# Fitting a nanobody to the helices of YcgZ

How does a binder grip a greasy patch ringed by charges? This site on YcgZ, a two-component-system connector protein from Duffyella gerundensis, is mostly helical, with leucines and an isoleucine lying among lysines, glutamates, an arginine and a histidine. A partner must cover the hydrocarbon while leaving the polar groups satisfied.

Target: MLQQRRTPEAEHTVSDYMQSSNDAFPSSQETLGHIVTDIIRAGETVSRKAICAKLLARLSDNQDPELEKQYHELIALLLGRE

Starting nanobody: QVQLVEYGGGSVQAGGYLRLSCVASGSDGGLRYMGWYRQAPGKERELVASIIRSGRTYYADSVKGRFTISRDNAKNTVYLQMNSLKPEDTAVYYCAAMILGGGIDDYWGQGTQVTVSS

Here is the predicted structure of the unmutated complex.
Amino acid sequence: MLQQRRTPEAEHTVSDYMQSSNDAFPSSQETLGHIVTDIIRAGETVSRKAICAKLLARLSDNQDPELEKQYHELIALLLGRE
Amino acid sequence: QVQLVEYGGGSVQAGGYLRLSCVASGSDGGLRYMGWYRQAPGKERELVASIIRSGRTYYADSVKGRFTISRDNAKNTVYLQMNSLKPEDTAVYYCAAMILGGGIDDYWGQGTQVTVSS
């Protein structure tokens, strides 16, 4: 009788669920999504200015070179679109 | 209102060097981010280098090791030392800044031409 575990599909579980804070390096899209989500949860208006403020705060607090690169690239996306 | 003015552009041969400066004037004291962007004909504007208030810097891969950004906070001035220039560095260079006083606004200079001939 049974025999099967659901190992092949179990990986959609908790670890993927808790991705960005501890386990994996986020994509720039994931970072942007987290920032937008944080703004919404705080009851604030999503805007280019609000997102830039969050990115700049992260730049000021962060020392991870790969995250720093990502934050600079996201700022460039928001500023370079005159 | 903040105004940014770029200086130091010009024409040089490949392998040469230039130093750009960008002077910020107006009511400020809150410059948290300054950066250099460039735009070549027919291309989108791209980030070259940036520096935040703490002094930490970022460089595009295409300029790492050749360009150095620095700032003088007392003068609200940012510099770009460009060494080992290549023809592909030819572009209009723009200074940009962000201020965190009362809200986030970005400011841009008028640009300075850099031309590198082979």

Every structure here is computed, and every verdict on binding derives from those models rather than from measurement. Numbering runs sequentially along each chain, not by an antibody scheme. Each candidate is compared with the reference, the best design so far, and all swaps are in the binder.

## G30R+I52T+L100V+D106P

Problem: Binder Ile52 rests on target Leu59 and Asp106 on target Leu79, while Gly30 and Leu100 make no lasting contact. Is G30R+I52T+L100V+D106P an upgrade?

Solution: No, a large predicted downgrade. No reliable pose emerges. Proline may constrain CDR3 and threonine may weaken a hydrophobic contact, but their effects cannot be separated here.

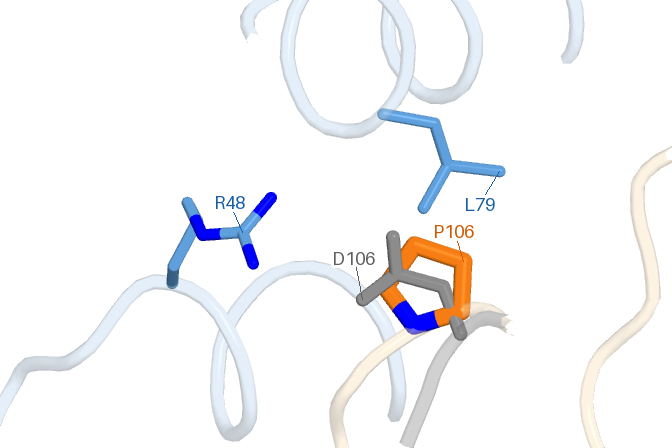
D106P overlaid on the reference pose near Arg48 and Leu79, with the old side chain gray, the new one orange and target residues blue. Here and below, any dashes link polar atoms that lie close in one sampled model; the description keeps to bonds found in a majority of the models.

## R56N+Y58D+M98R+D106R

Problem: Binder Arg56 pairs with target Glu68, Tyr58 hydrogen-bonds to Glu73, Met98 covers Cys52, Leu56, Ile75 and Leu79, and Asp106 touches Leu79. Should we prioritize R56N+Y58D+M98R+D106R?

Solution: No, predicted binding falls. The binder's placement becomes uncertain. Arginine over the greasy patch and aspartate near target Glu73 are both plausible liabilities.

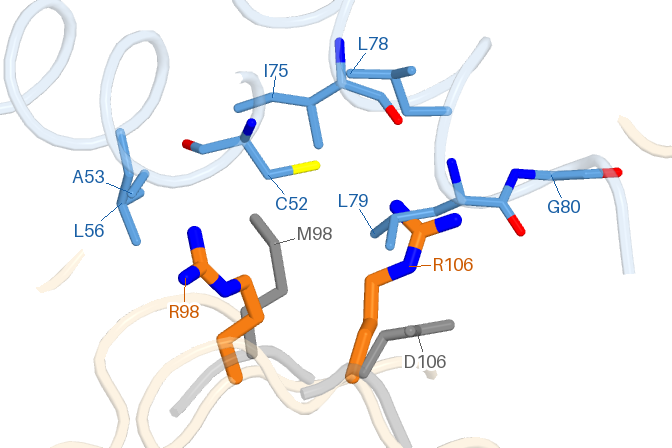
M98R+D106R overlaid on the reference pose near Cys52, Leu56, Ile75 and Leu79.

## I52T

Problem: Binder Ile52, in CDR2, leans on target Leu59. Is I52T worth making?

Solution: Probably not; binding is predicted to fall. The model yields no dependable pose. Threonine keeps the branched shape but is smaller and polar, so it probably covers the leucine less well.

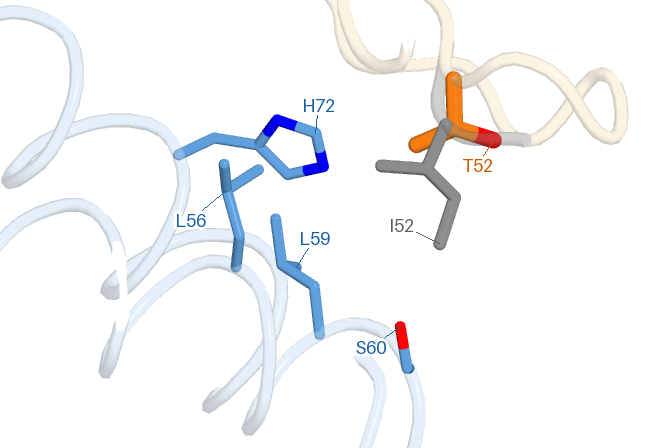
I52T beside target Leu56, Leu59, Ser60 and His72.

## Y33Q+L100M+D105F+D106V

Problem: Binder Tyr33 covers target Leu56 and Ile75, Asp105 pairs with Lys49, Asp106 meets Leu79, and Leu100 has no steady partner. Would Y33Q+L100M+D105F+D106V bind any differently?

Solution: Yes, far more weakly, by prediction. No convincing complex forms. Losing an aromatic cover and a salt bridge together could explain it.

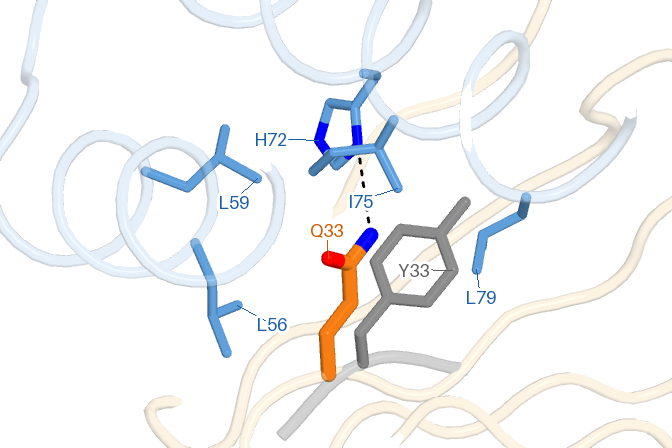
Y33Q near target Leu56, Ile75 and Leu79.

## Y33H+L100I+I104V

Problem: Binder Tyr33 lies on target Leu56 and Ile75, Ile104 touches Ala53, and Leu100 is unengaged. Good or bad for binding: Y33H+L100I+I104V?

Solution: Bad, in the model. His33 keeps the tyrosine's partners and hydrogen-bonds to target His72, Ile100 reaches Leu56, and Val104 touches Lys49 and Ala53. Framework Arg45, however, now approaches target Arg81. That repulsion or the smaller side chains may outweigh the added contacts.

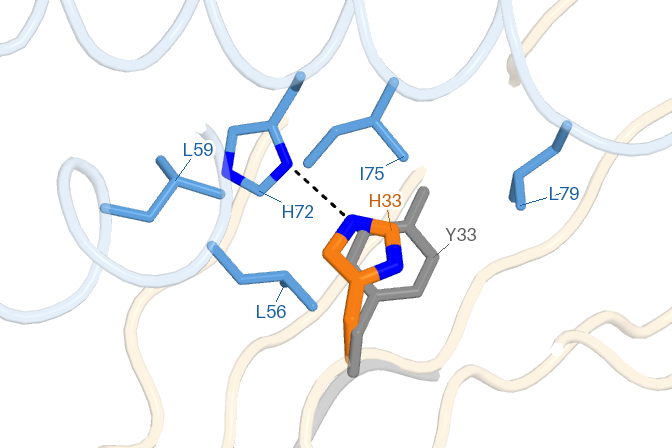
Y33H near target Leu56, His72 and Ile75.

## Y33R+I52V+D106E

Problem: Binder Tyr33 sits against target Leu56 and Ile75, Ile52 against Leu59, and Asp106 against Leu79. Is Y33R+I52V+D106E an upgrade?

Solution: No, a steep predicted downgrade. The pose is unresolved. Charge at 33 and a shorter side chain at 52 may both suit the leucines poorly, and Glu106 cannot be judged in this company.

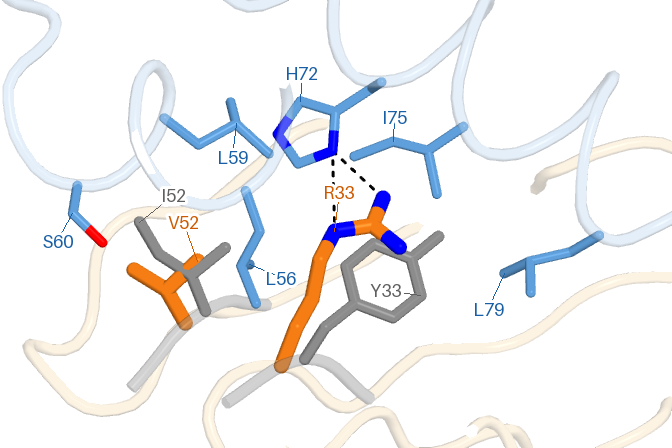
Y33R+I52V near target Leu56, Leu59 and Ile75.

## Y58W

Problem: Binder Tyr58, in CDR2, lies against target Lys69 and His72 and hydrogen-bonds to Glu73. Does Y58W deserve priority?

Solution: No, computed binding drops. The model cannot place this candidate with confidence. Tryptophan is wider and lacks the hydroxyl, which suggests that being aromatic is not enough here.

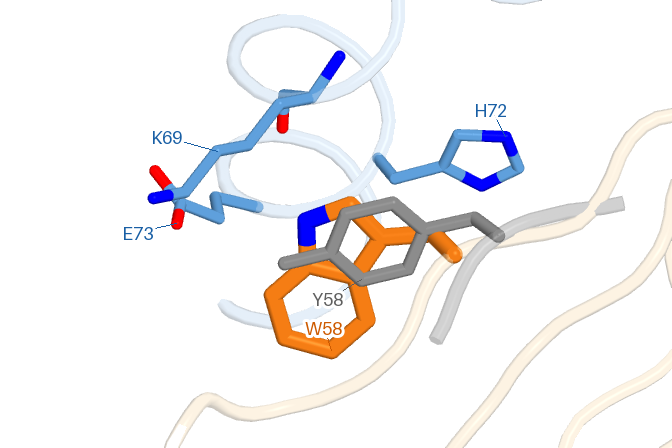
Y58W beside target Lys69, His72 and Glu73.

## I104L

Problem: Binder Ile104, in CDR3, touches target Ala53. Is I104L worth it?

Solution: Not for binding; essentially no change is expected. Leu104 meets target Lys49 and Cys52 instead, while binder Met98 lets go of Cys52. Contact seems merely redistributed, and the starting design remains the reference.

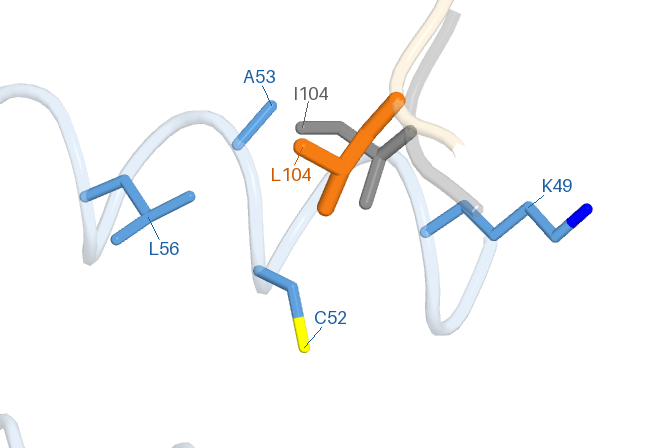
I104L near target Lys49, Cys52, Ala53 and Leu56.

## Y33Q+I52L+L100N+I104M

Problem: Binder Tyr33 contacts target Leu56 and Ile75, Ile52 contacts Leu59, Ile104 contacts Ala53, and Leu100 has no regular partner. Would Y33Q+I52L+L100N+I104M change binding?

Solution: Yes, it is predicted to be much weaker. No trustworthy pose results. Glutamine again replaces the ring over the hydrophobic patch, making it a suspect, though it never appears alone.

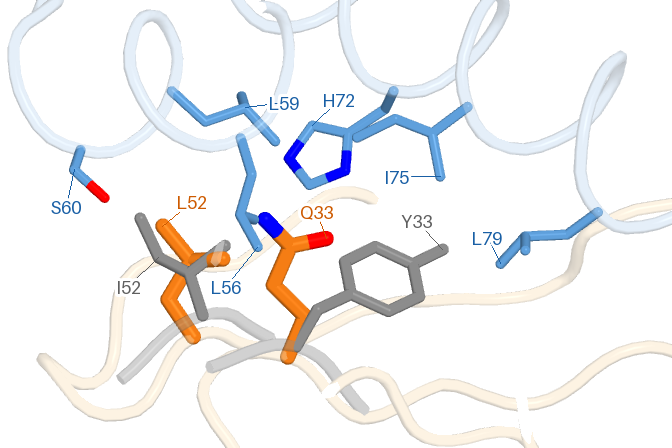
Y33Q+I52L overlaid on the reference pose near Leu56, Leu59 and Ile75.

## Y33A+R56L+L100Y+D105E

Problem: Binder Tyr33 shields target Leu56 and Ile75, Arg56 pairs with Glu68, Asp105 pairs with Lys49, and Leu100 stays out of steady contact. Good or bad: Y33A+R56L+L100Y+D105E?

Solution: Very bad, as modelled. The docking is unreliable. Alanine would uncover hydrophobic surface, and leucine offers target Glu68 no polar partner; either could contribute.

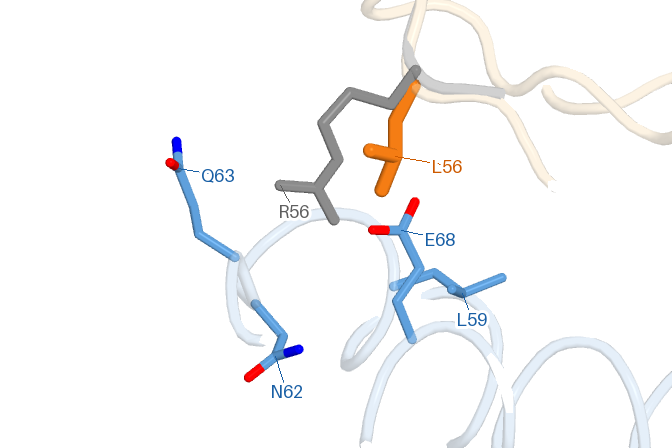
R56L overlaid on the reference pose near Leu59, Asn62 and Glu68.

## T57R+M98Y+I104K

Problem: Binder Thr57 grazes target Glu68, Met98 spans Cys52, Leu56, Ile75 and Leu79, and Ile104 meets Ala53. Is T57R+M98Y+I104K an upgrade?

Solution: No, a predicted downgrade. The complex is poorly defined. A rigid ring may crowd the space that methionine fills, and Lys104 brings positive charge near target Lys49.

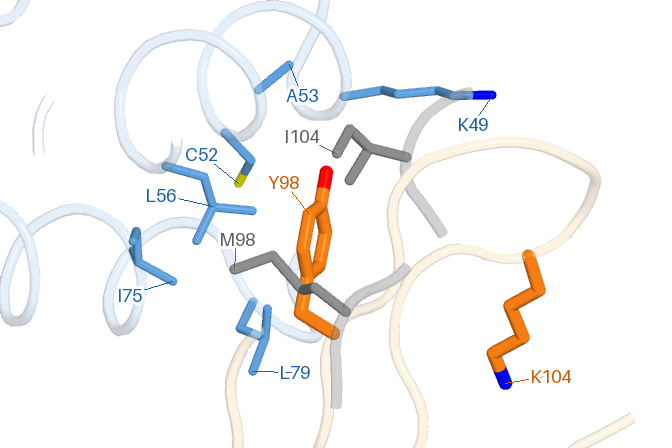
M98Y+I104K near target Lys49, Cys52, Ala53 and Leu56.

## S50R+R56D+Y58L

Problem: Binder Ser50 hydrogen-bonds to target His72, Arg56 pairs with Glu68, and Tyr58 bonds to Glu73. Should S50R+R56D+Y58L be high on our list?

Solution: No, expected binding falls sharply. No credible pose is found. Aspartate would face an acid, arginine needs much more room than serine, and leucine has no hydroxyl, so several causes are possible.

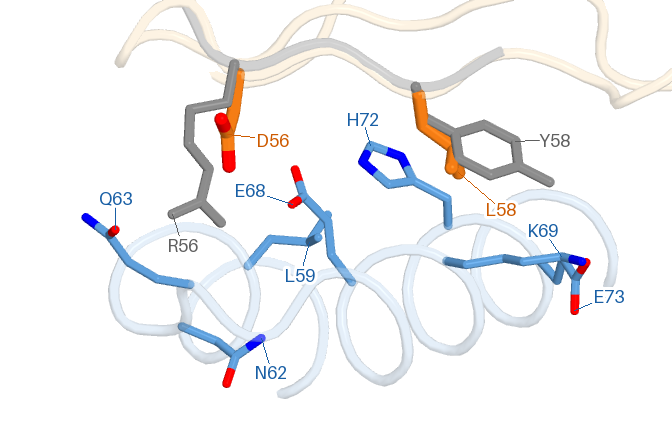
R56D+Y58L overlaid on the reference pose near Glu68, Lys69, His72 and Glu73.

## R32Q+Y33V+S50N

Problem: Binder Arg32 brushes target Leu56, Tyr33 covers Leu56 and Ile75, and Ser50 bonds to His72. Is R32Q+Y33V+S50N worth a try?

Solution: Probably not; a loss of binding is predicted. The binder's position is doubtful. Valine may lack tyrosine's reach, and asparagine may fit less well beside the histidine.

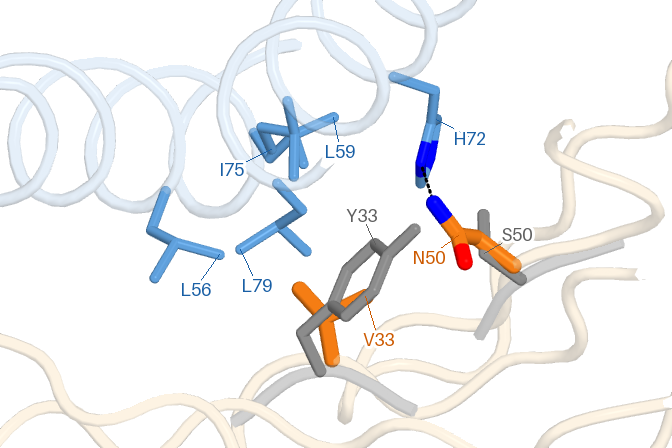
Y33V+S50N near target Leu56, His72 and Ile75.

## T57I+I104L+D105N+D106E

Problem: Binder Thr57 skims target Glu68, Ile104 touches Ala53, Asp105 forms a salt bridge with Lys49, and Asp106 rests on Leu79. Would T57I+I104L+D105N+D106E bind any differently?

Solution: Yes, more strongly in the prediction, and it becomes the reference. Leu104 spreads across target Cys52, Ala53 and Leu56, and Asn105 holds Lys49 through a hydrogen bond. The longer Glu106 keeps Leu79 and bonds to the Gly80 backbone, while Ile57 makes no lasting contact. Since I104L alone is neutral, the gain presumably needs at least one of the other swaps.

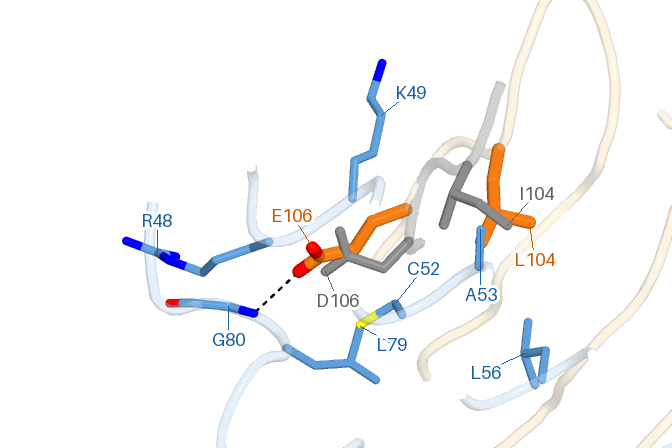
I104L+D106E near target Cys52, Ala53, Leu56, Leu79 and Gly80.

## R56S

Problem: In the new reference, binder Arg56 forms a salt bridge with target Glu68 and hydrogen-bonds to the Leu59 backbone. Good or bad for binding: R56S?

Solution: Very good, by prediction, and the swap is carried forward. Ser56 hydrogen-bonds to both target Glu68 and His72. Binder Ser54 now meets Ser60, and Tyr58 settles against Glu73. A compact hydroxyl probably lets CDR2 sit closer, more than repaying a salt bridge whose strength water would dampen.

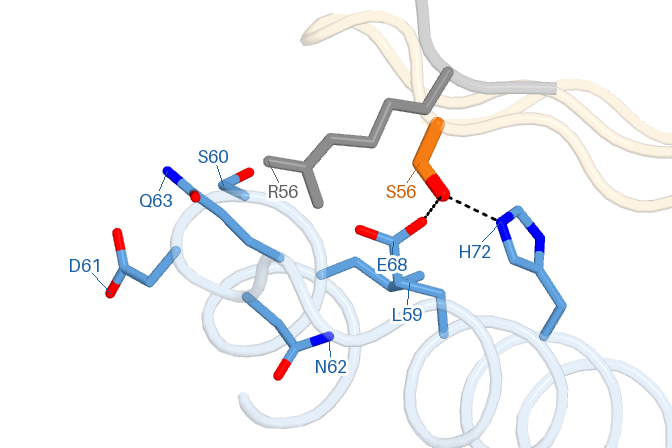
R56S near target Leu59, Ser60, Glu68 and His72.

## G30S+M34V+M98L

Problem: Binder Gly30 and Met34 have no steady target partners, while Met98 covers target Cys52, Leu56, Ile75 and Leu79. Is G30S+M34V+M98L an upgrade?

Solution: Yes, a predicted upgrade, and all these swaps enter the reference. Leu98 keeps target Cys52, Leu56 and Leu79 but loses Ile75, and Ser30 and Val34 remain unengaged. The contacts do not explain the gain. Less flexible residues might help, but no swap can be singled out.

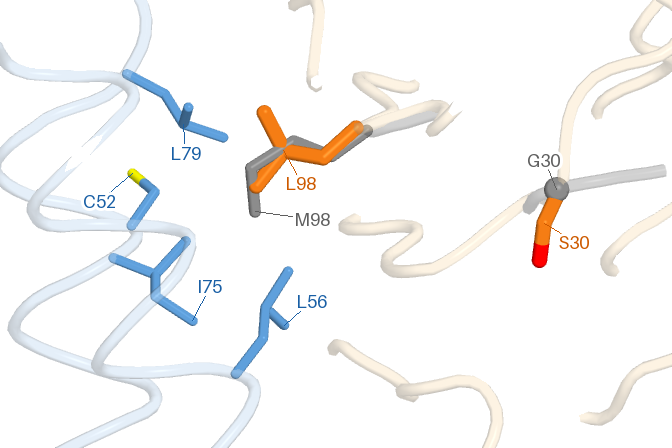
M98L+G30S, with target Cys52, Leu56, Ile75 and Leu79.

## Y58R

Problem: Binder Tyr58 lies along target Lys69, His72 and Glu73 and hydrogen-bonds to the glutamate. Should we prioritize Y58R?

Solution: No, predicted binding falls steeply. Arg58 keeps those neighbours and forms a salt bridge with target Glu73, but its charge also sits close to Lys69, and binder Ser54 loses Ser60. Neutral tyrosine apparently suits a spot flanked by opposite charges, since it can bond to one without repelling the other.

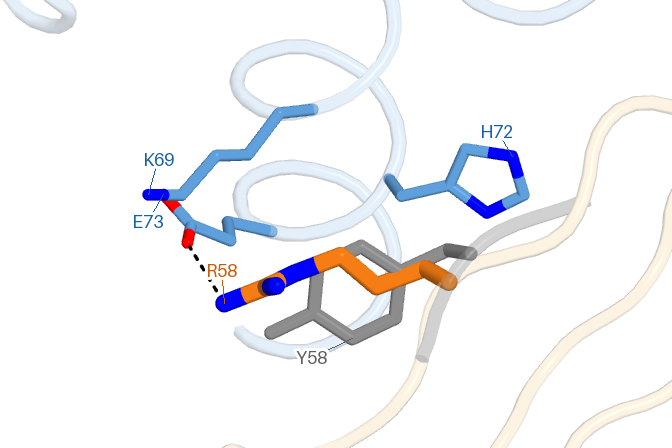
Y58R beside target Lys69, His72 and Glu73.

## I52K+S56K+L104F+E106V

Problem: Binder Ile52 covers target Leu56 and Leu59, Ser56 bonds to Glu68 and His72, and Leu104 covers Cys52, Ala53 and Leu56. Glu106, beside Leu79 and Gly80, now also pairs with Arg48. Is I52K+S56K+L104F+E106V worth making?

Solution: Probably not; a large loss is predicted. No secure pose remains. Plausible causes include charge against the leucines, a long side chain back at 56, and removal of the acid facing target Arg48.

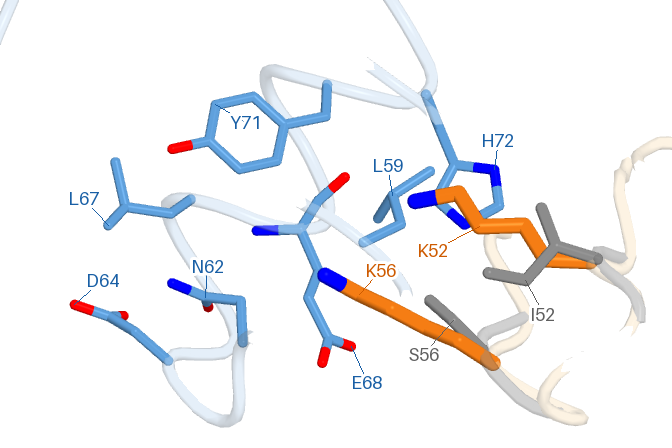
I52K+S56K overlaid on the reference pose near Leu59, Glu68 and His72.

## Y33G+S56N+Y58L+L104Y

Problem: Binder Tyr33 covers target Leu56, Ile75 and Leu79, Ser56 bonds to Glu68 and His72, Tyr58 bonds to Glu73, and Leu104 covers Cys52, Ala53 and Leu56. Would Y33G+S56N+Y58L+L104Y bind any differently?

Solution: Yes, far more weakly in the model. Gly33 makes no steady contact, Asn56 keeps the hydrogen bond to target His72 but not to Glu68, and Leu58 loses both Lys69 and the bond to Glu73. Tyr104 adds contact with Lys49, apparently too little to compensate.

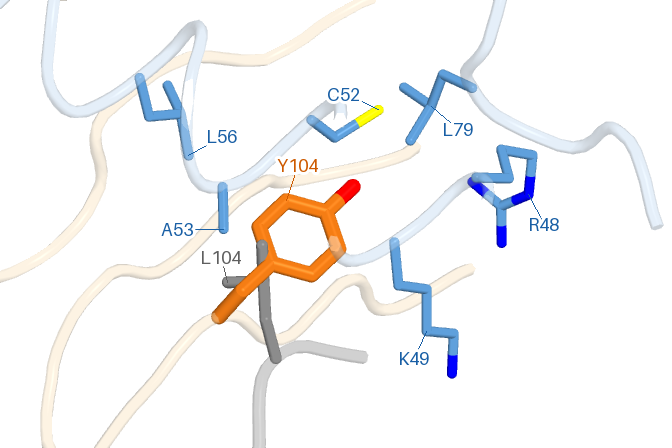
L104Y near target Lys49, Cys52, Ala53 and Leu56.

## What YcgZ wants from a binder

The best design carries G30S+M34V+R56S+T57I+M98L+I104L+D105N+D106E. It has a confidently modelled interface and is predicted to bind far better than the start.

Final nanobody: QVQLVEYGGGSVQAGGYLRLSCVASGSDGSLRYVGWYRQAPGKERELVASIIRSGSIYYADSVKGRFTISRDNAKNTVYLQMNSLKPEDTAVYYCAALILGGGLNEYWGQGTQVTVSS

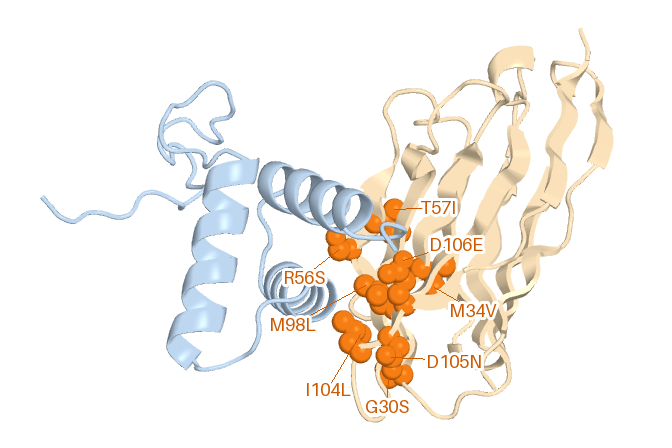
The final complex, with the target pale blue, the binder pale orange and side chains that differ from the start as orange spheres.

Over the target's hydrophobic patch of Cys52, Ala53, Leu56, Leu59, Ile75 and Leu79, the predictions favor a broad tyrosine at binder position 33, isoleucine at 52 and leucines at 98 and 104. Framework Tyr37 and Leu47 cover target Ala76, and Trp108 covers Leu79 and Gly80. The evidence for Tyr33 and the leucines comes mainly from combined swaps, whereas Ile52 is tested alone.

Around target Glu68, Lys69, His72 and Glu73, they favor neutral hydrogen-bonding groups: small serines at binder positions 50 and 56 and tyrosine at 58. Serine at 56 gives the clearest predicted gain from a single swap. At the other edge, the favored design offers Asn105 to target Lys49, and Glu106 to Arg48 and the Gly80 backbone.

The predictions argue against shrinking Tyr33, placing polar or charged groups over the leucines, using a long basic side chain at 56, and replacing Tyr58 with tryptophan or arginine. On this site, a salt bridge is expected to be worth only as much as its fit and its neighbouring charges allow.